Reading mutations in a minibinder against a CinA domain

Target, a CinA C-terminal domain-containing protein from Alphaproteobacteria (possibly one domain of it): MENFTKRLISHCIDRKLSISIAESCTGGMIVSKLISIPGASRVIDCGLTTYSNLSKELFLNVPKNSIHKHGAVSHQVAELMVKGLRNKIKSDLYISITGIAGPNGGSKKKPIGTVYHSFSVFNDKKIITIKKKYTGSRFNIRLNATIFTIKQSYKILYSFI

Starting 70-residue minibinder: DDPDDDPRDFIQLSDDGVYYIFRPTPDGSGIEVIRRTAAGIQPVIVTPEIRRVARLASDALGVPLPPELQ

Folding the sequences together gives this model.
């Protein structure tokens, strides 16, 4: 059982790296788990829970037309959420999560458990978006998306130093 | 419905309007990479960064990389 939460926070403290996060379906679980580690205030710049489409538009400047065209749960919107964060605050790692936790809201193309994770590192314009399909209850989907986000943040920082 | 949202799409690397999409091949035996620009589908240029992201996809999906992506 690996504790990637402690590893990520410790790594960021040692390297003087900061993180900002825009959450949707996870509802603040990611920031809550990260700040449970003593010293996380040196690492976490911002956690926004942009749960509604309107909040993505207002606080992250995600275009209404992009949400209409692609849906809030899409590669395009996940990327735009990261870009919106990057325009609001200076951090070393920007993360966004948008997905379908259920029990409703799924479709054949995007079933319940579909979650997009976007990562932008080191203040450049490149963005990595990973599409995951989680199983289980609404709680399990949100929890597993949280766990994956933390684990993947750690791996991406190591992969892209 | 949306031609830019293939169900197999796994990782997308975006760089100023250029997109590299990493996904399992149709038979699931490996990773394929697609480069998309405003001009449409373009030939893939394999750089160290593209290899790193392909490795990330390969590890996450548990499928091998073709030699050109290693």
């Amino acid at each position: 059982m690996e504790n990637f939460t402690k590893r990520l926070i410790s790594h960021c403290i040692d390297r003087k790296l900061s993180i900002s996060i825009a959450e949707s379906c996870t509802g603040g679980m990611i920031v809550s788990k990260l700040i449970s580690i003593p010293g996380a205030s040196r690492v976490i710049d911002c956690g926004l829970t942009t749960y509604s489409n309107l909040s993505k538009e207002l606080f992250l400047n995600v275009p209404k037309n992009s949400i209409h065209k692609h849906g809030a749960v899409s590669h395009q919107v996940a990327e735009l959420m990261v870009k919106g964060l990057r325009n609001k605050i200076k951090s070393d790692l920007y993360i966004s999560i948008t997905g379908i936790a259920g029990p409703n809201g799924g479709s054949k193309k995007k079933p319940i458990g579909t979650v997009y994770h976007s990562f932008s590192v080191f203040n450049d314009k490149k963005i990595i978006t990973i599409k995951k399909k989680y199983t289980g209850s609404r709680f399990n989907i949100r929890l597993n998306a949280t766990i994956f986000t933390i684990k993947q943040s750690y791996k991406i920082l190591y992969s892209f130093i | 419905d949306d031609p830019d949202d293939d169900p197999r799409d796994f990782i997308q690397l975006s760089d100023d309007g250029v997109y590299y999409i990493f996904r399992p091949t149709p038979d699931g035996s490996g990773i394929e990479v697609i480069r998309r620009t405003a001009a449409g589908i373009q030939p893939v240029i394999v750089t160290p960064e593209i290899r790193r992201v392909a490795r990330l996809a390969s590890d996450a999906l548990g499928v091998p990389l073709p030699p050109e992506l290693q």

The binder's first strand pairs with the target strand running through Ile127, Thr129 and Lys131. Its N-terminal loop reaches the target's Lys109 and Lys110, and its helix meets the target's Lys126 and Phe160. All structures and binding effects here are computed predictions, not laboratory measurements. Each step mutates the best design so far and is compared with it.

Q: Binder strand residue Gln12 rests on target His75 and pairs with Thr129, while helix residue Arg52 lies against target Phe160. What do Q12Y and R52W do together?

A: Predicted binding is about the same, so neither is kept. The binder shifts: Tyr12 meets target Lys126 and Ile128, and Trp52 covers Ser159 and Phe160. Gains and losses may cancel.

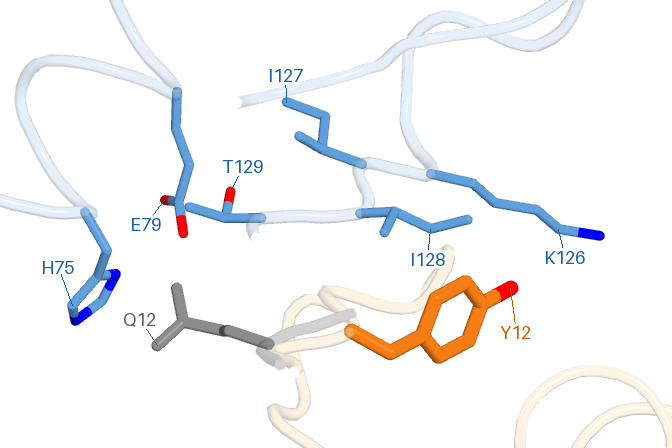
Q12Y near target His75, Lys126 and Ile128, with the old side chain gray, the new one orange and target residues blue. Dashes in these pictures mark polar contacts in a single prediction; the text follows the consensus of the predictions, so the two can differ.

Q: Binder Ile11, on the first strand, touches target Ile130. How does I11L fare?

A: It is a far better predicted binder and is carried forward. Leu11 reaches both target Ile128 and Ile130, so its branching, farther from the backbone, probably suits this hydrophobic patch. Binder Gln12 also gains a hydrogen bond to target Glu79, and binder Asp59 a salt bridge to Lys155.

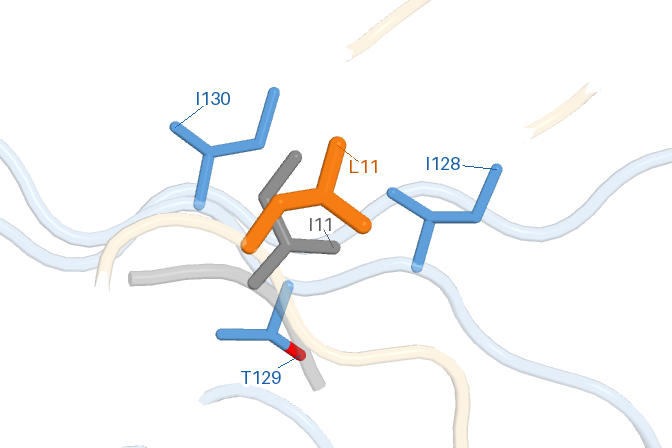
I11L beside target Ile128 and Ile130.

Q: Binder Gln12 now hydrogen-bonds to target His75 and Glu79. What follows from Q12N?

A: The computed result barely changes, and Gln12 stays. The shorter Asn12 retains only the backbone pairing with target Thr129. Binder Tyr19 picks up His75 and Glu79, perhaps compensating.

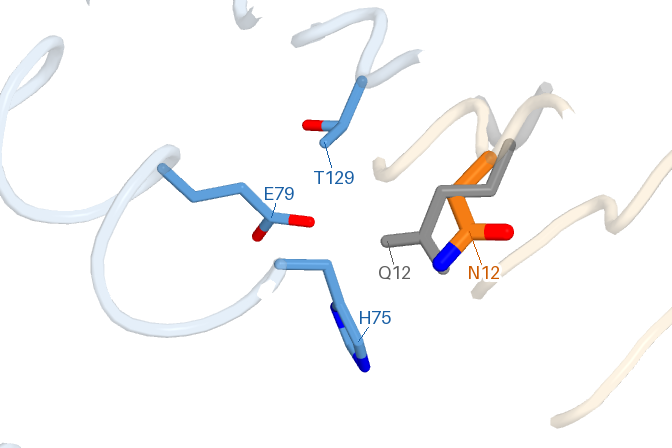
Q12N with target His75, Glu79 and Thr129.

Q: Binder Ser14 hydrogen-bonds to target Glu79 and Ile127, and Tyr19, on the second strand, grazes Glu79. What about S14E with Y19L?

A: The pair underperforms in silico and is dropped. Glu14 keeps the backbone pairing but lies against Glu79 without a hydrogen bond, and Leu19 makes no lasting contact. The neighboring acids may repel, though neither mutation is tested alone.

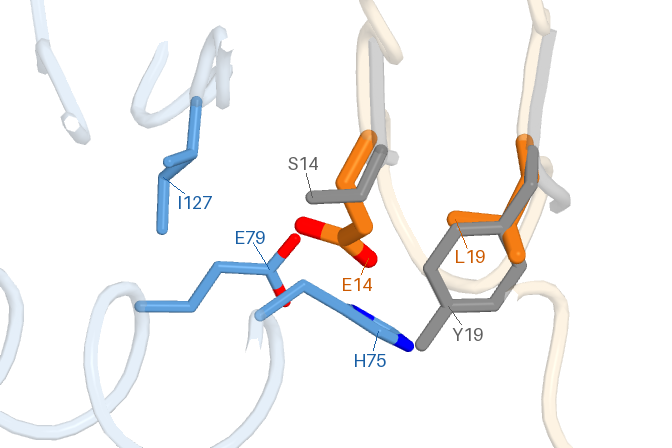
S14E and Y19L near target His75, Glu79 and Ile127.

Q: Binder loop residue Asp2 brushes target His75 and Gln76, and Leu11 sits on Ile128 and Ile130. How do D2E and L11R compare?

A: They are computed to be strongly unfavorable and are discarded. No reliable binding arrangement emerges. Placing a charge on the hydrophobic patch is the likelier cause, although D2E may contribute.

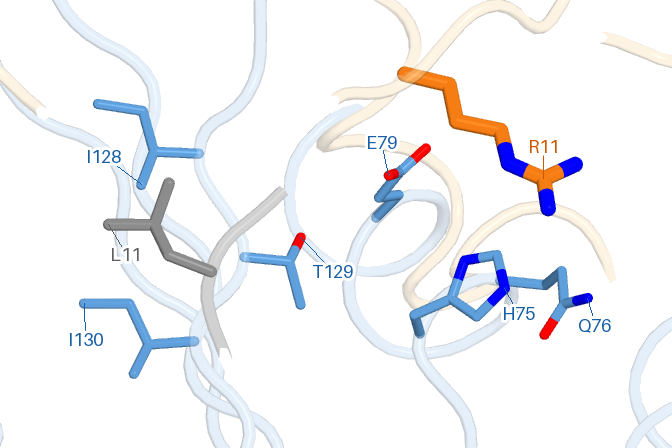
L11R laid onto the earlier design's pose, near target Ile128 and Ile130.

Q: Binder strand residue Asp15 forms a salt bridge with target Lys126, and helix residue Leu56 rests on Lys155 and Ile156. What comes of D15R with L56M?

A: This variant is a much poorer predicted binder and is set aside. Arg15 pairs with target Asp124 but brings positive charge close to Lys126. Met56 touches target Ile156 and Phe160, and binder Asp59 loses its bridge to Lys155. Repulsion or altered helix packing could be responsible.

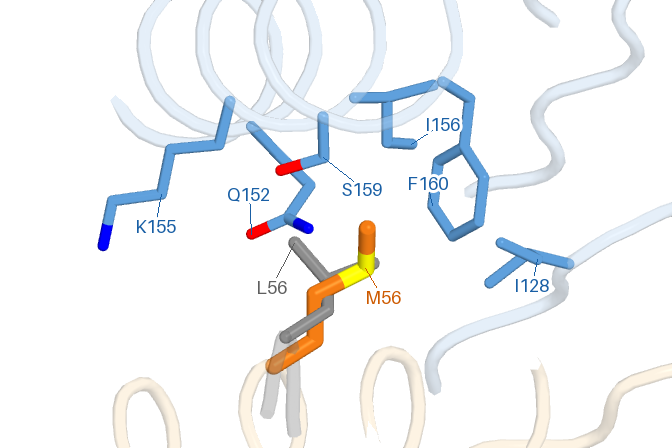
L56M among target Lys155, Ile156 and Phe160.

Q: Binder loop residue Ala39 has no persistent contact with the target. What does A39R do?

A: It makes no real difference in silico and is not kept. Arg39 finds no stable partner either, presumably being too far away.

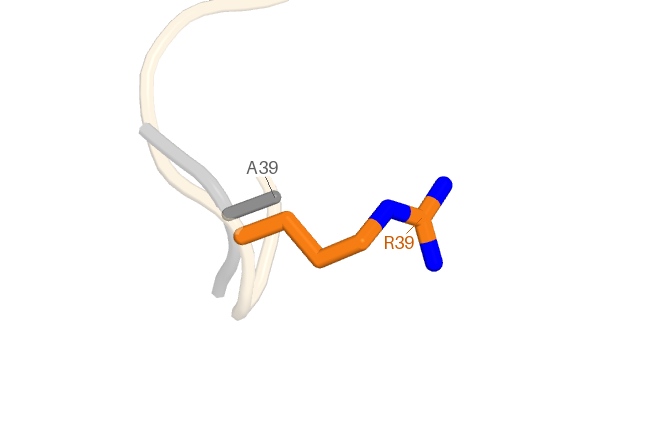
A39R, with no target residue close enough to be drawn.

Q: Binder Asp1 makes no regular contact, and helix residue Ala60 just reaches target Gln152. How do D1E and A60L fare?

A: They are computed to be neutral, and the design stays as it is. Glu1 grazes target Lys69, and Leu60 settles against target Phe148. Binder Asp59 loses its bridge to Lys155, possibly offsetting the added packing.

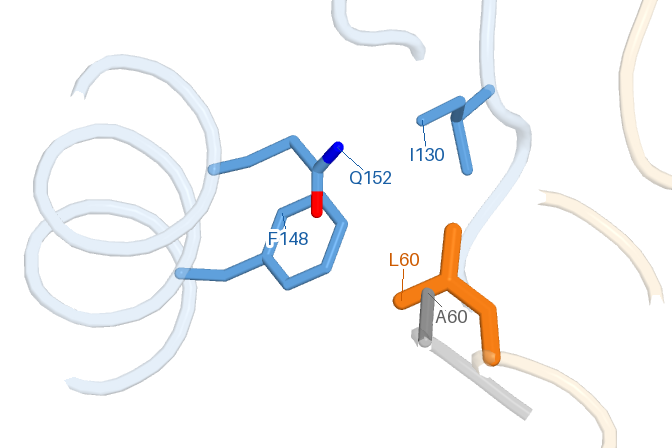
A60L near target Ile130, Phe148 and Gln152.

Q: Binder loop residue Pro7 lightly touches target Lys131, and Ser14 bonds to Glu79 and Ile127. What happens with P7G and S14A?

A: The pair outperforms in silico, and both are carried forward. Ala14 gives up the Glu79 bond but keeps the backbone pairing with Ile127. The backbones of binder Gly7 and Arg8 now hydrogen-bond to Lys131, while binder Asp2 and Asp4 engage target His75 and Tyr116. Glycine's flexibility may let the loop settle, but the credit cannot be divided.

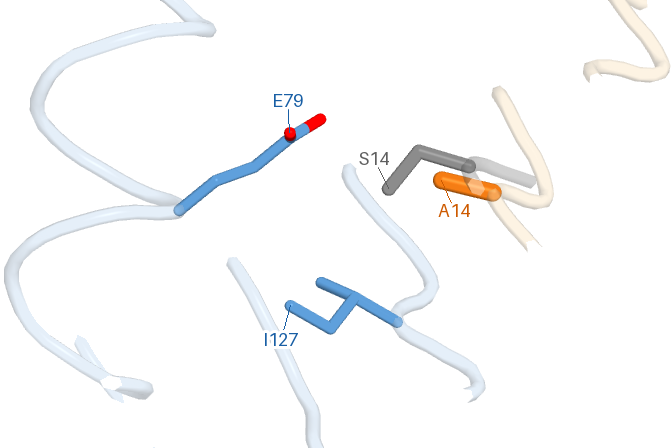
S14A beside target Glu79 and Ile127.

Q: Binder Leu11 still spans target Ile128 and Ile130. What is the effect of L11Y?

A: Predicted binding holds level, and Leu11 remains. Tyr11 covers the same isoleucines, suggesting that an aromatic ring can also supply the nonpolar surface needed here.

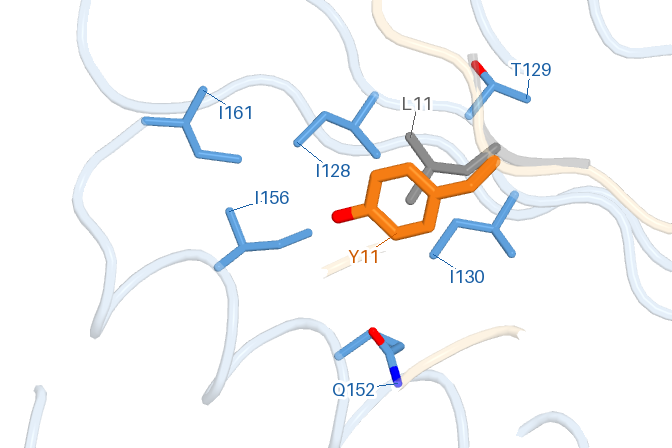
L11Y with target Ile128, Ile130 and Ile156.

Q: Binder Asp15 lies against target Lys126 in a salt bridge. How does D15S compare?

A: It performs about equally in silico and is not adopted. Ser15 only skims target Lys125 and Lys126, so the bridge appears dispensable.

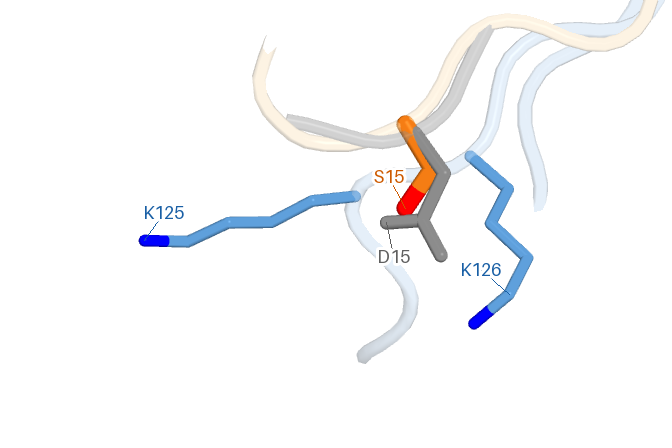
D15S near target Lys125 and Lys126.

Q: Binder helix residue Asp59 now bridges to target Lys151 and hydrogen-bonds to Gln152. What does D59L bring?

A: The prediction hardly moves, and Asp59 stays. Leu59 trades both polar contacts for packing against target Lys155, whose hydrocarbon stem may offer a comparable contact.

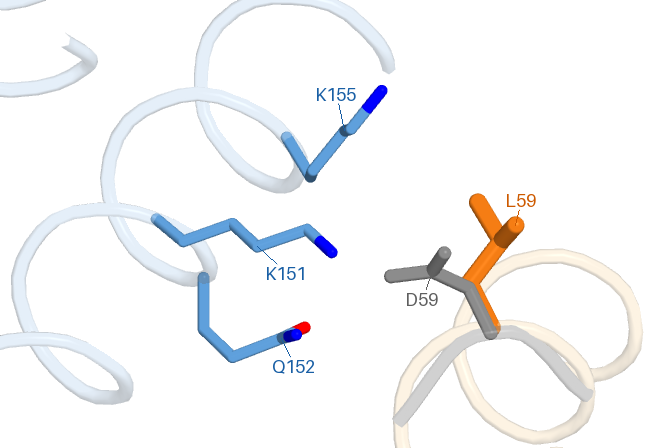
D59L with target Lys151, Gln152 and Lys155.

Q: Binder Arg52 now makes only glancing contact with target Ser159. How does R52L fare?

A: It is a poorer predicted binder, so Arg52 is retained. Leu52 does reach target Phe160. The binder's loop loses contacts at Pro3 and Asp4, but that also happens with the neutral L11Y and D15S, so the contacts do not explain the decline.

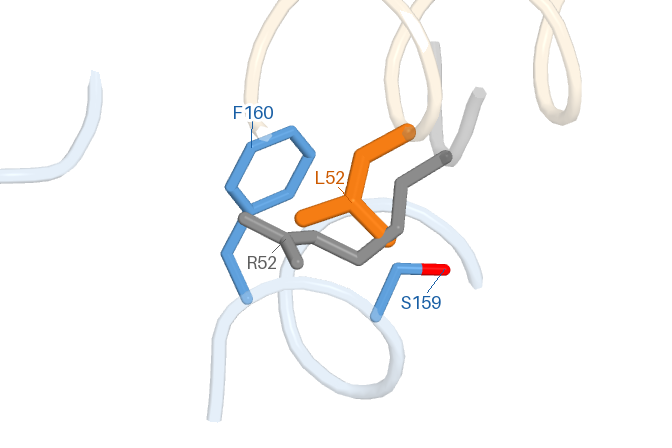
R52L beside target Ser159 and Phe160.

Q: Binder strand residue Phe10 nestles against target His75, Tyr116 and Lys131, and Leu11 against Ile128 and Ile130. What follows from F10W with L11K?

A: The variant underperforms severely in silico and is dropped. The prediction cannot place it on the target with confidence. As with Arg11, a charge facing the isoleucines is a plausible cause, but the bulkier Trp10 may share the blame.

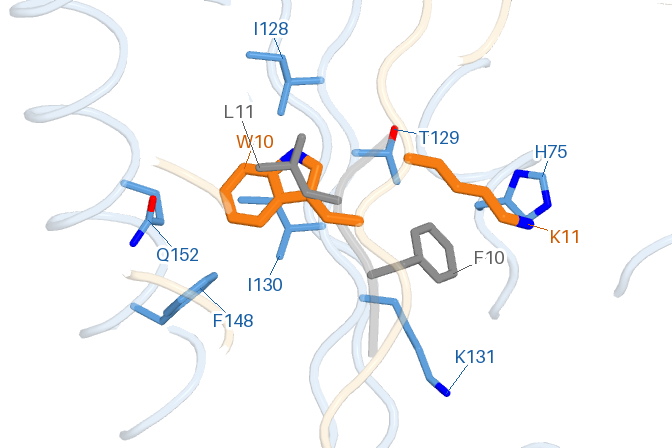
F10W and L11K laid onto the earlier design's pose, near target His75, Ile128, Ile130 and Lys131.

Q: Binder Asp15 pairs its charge with target Lys126. What about D15E?

A: The mutation is computed to be neutral and is left out. Glu15 preserves the bridge but also approaches the negative target Asp124, so its extra reach seems to offer no net benefit.

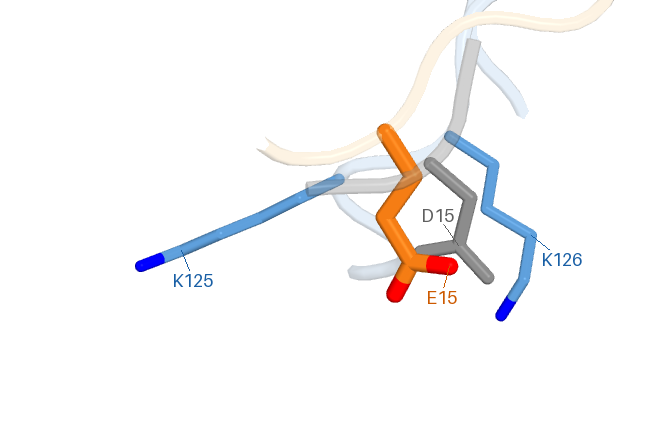
D15E near target Lys125 and Lys126.

Q: Binder Phe10 touches target His75, Tyr116 and Lys131. Ala60 now sits on target Ile130 and Phe148, with a backbone hydrogen bond to Lys132. How do F10W and A60R fare?

A: Together they give a far poorer predicted binder and are rejected. Trp10 keeps its predecessor's contacts and adds target Thr129. Arg60 loses Ile130 and Lys132 and approaches the positive target Lys151 and Lys155. Repulsion is plausible, yet both Trp10 variants do badly, so tryptophan remains suspect too.

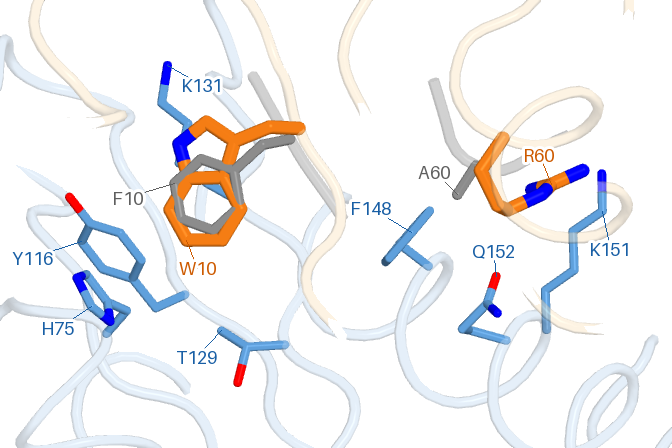
F10W and A60R with target His75, Tyr116, Lys131, Phe148 and Lys151.

Q: Binder loop residue Arg8 bonds through its backbone to target Lys131, and Phe10 contacts His75, Tyr116 and Lys131. What do R8Y and F10I do?

A: The combination is computed to be unfavorable and is not kept. Tyr8 loses the hydrogen bond, and Ile10 retains only Lys131. A loosened loop or isoleucine's shape could be the reason.

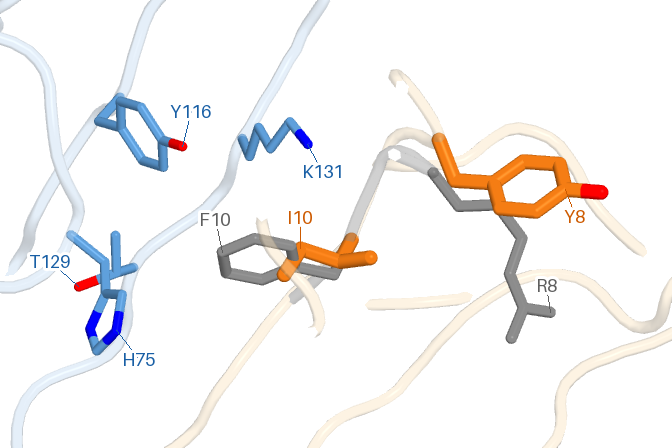
R8Y and F10I near target His75, Tyr116 and Lys131.

Q: Binder Phe10 has those same three partners, and Asp15 bridges to target Lys126. What results from F10L with D15W?

A: They roughly match the best design so far in silico, and neither is adopted. Leu10, like Ile10, retains only Lys131, while Trp15 lies along target Lys125 and Lys126. Either Trp15 compensates, or the lost ring contacts matter little and do not account for the previous step's decline.

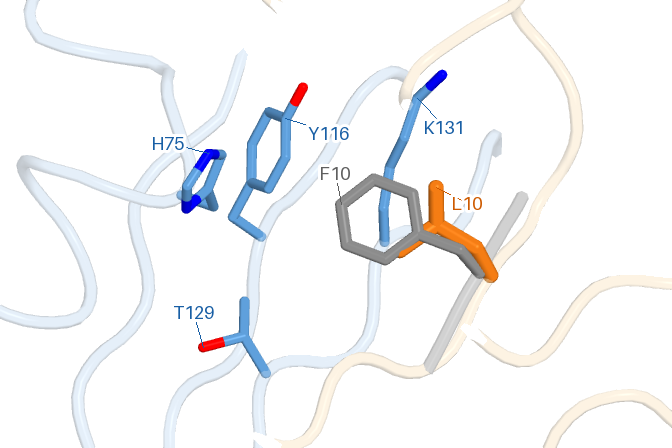
F10L with target His75, Tyr116 and Lys131.

Q: Binder loop residue Asp4 touches and hydrogen-bonds to target Tyr116, and Ala14 pairs with the backbone of Ile127. What happens with D4Q and A14S?

A: The pair underperforms in silico and is discarded. Ser14 regains its bond to target Glu79, but Gln4 has no stable contact, and binder Asp2, Pro3 and Phe10 leave target His75. Restoring that bond is apparently not enough, though the two mutations' effects cannot be separated.

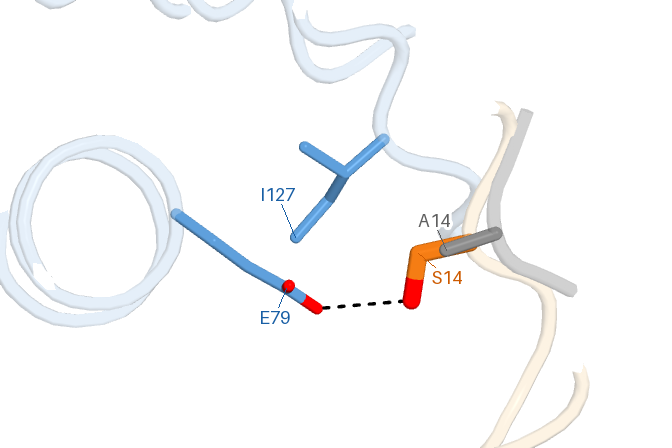
A14S beside target Glu79 and Ile127.

The best design overall carries I11L, P7G and S14A, and is a far better predicted binder than the start: DDPDDDGRDFLQLADDGVYYIFRPTPDGSGIEVIRRTAAGIQPVIVTPEIRRVARLASDALGVPLPPELQ

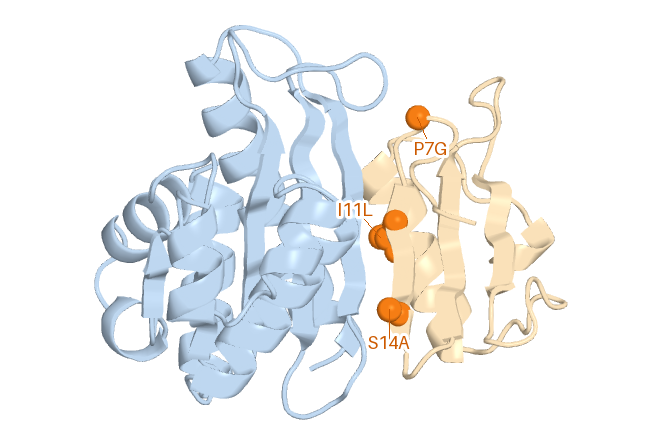
The whole final complex, with the target pale blue, the binder pale orange and side chains that differ from the start as orange spheres.

For this target, the predictions favor a binder strand that pairs through positions 10, 12 and 14 with target Lys131, Thr129 and Ile127. The clearest preference is at binder position 11, where leucine, or about equally tyrosine, covers target Ile128 and Ile130. Phenylalanine suits position 10, with leucine tolerated alongside Trp15. Gly7 and Ala14 are favored as a pair. On the binder's helix, Leu56 supplies nonpolar packing against target Ile156, and Ala60 against Ile130 and Phe148, while arginine is preferred to leucine at 52. Positions 12, 15 and 59 accept some variety, and their side-chain polar bonds appear optional.

The predictions argue against positive charge at binder position 11, or at 15 and 60 near the target's lysines, against an acid at 14 beside target Glu79, and against tryptophan at 10. Each of these cautions is an inference from paired mutations.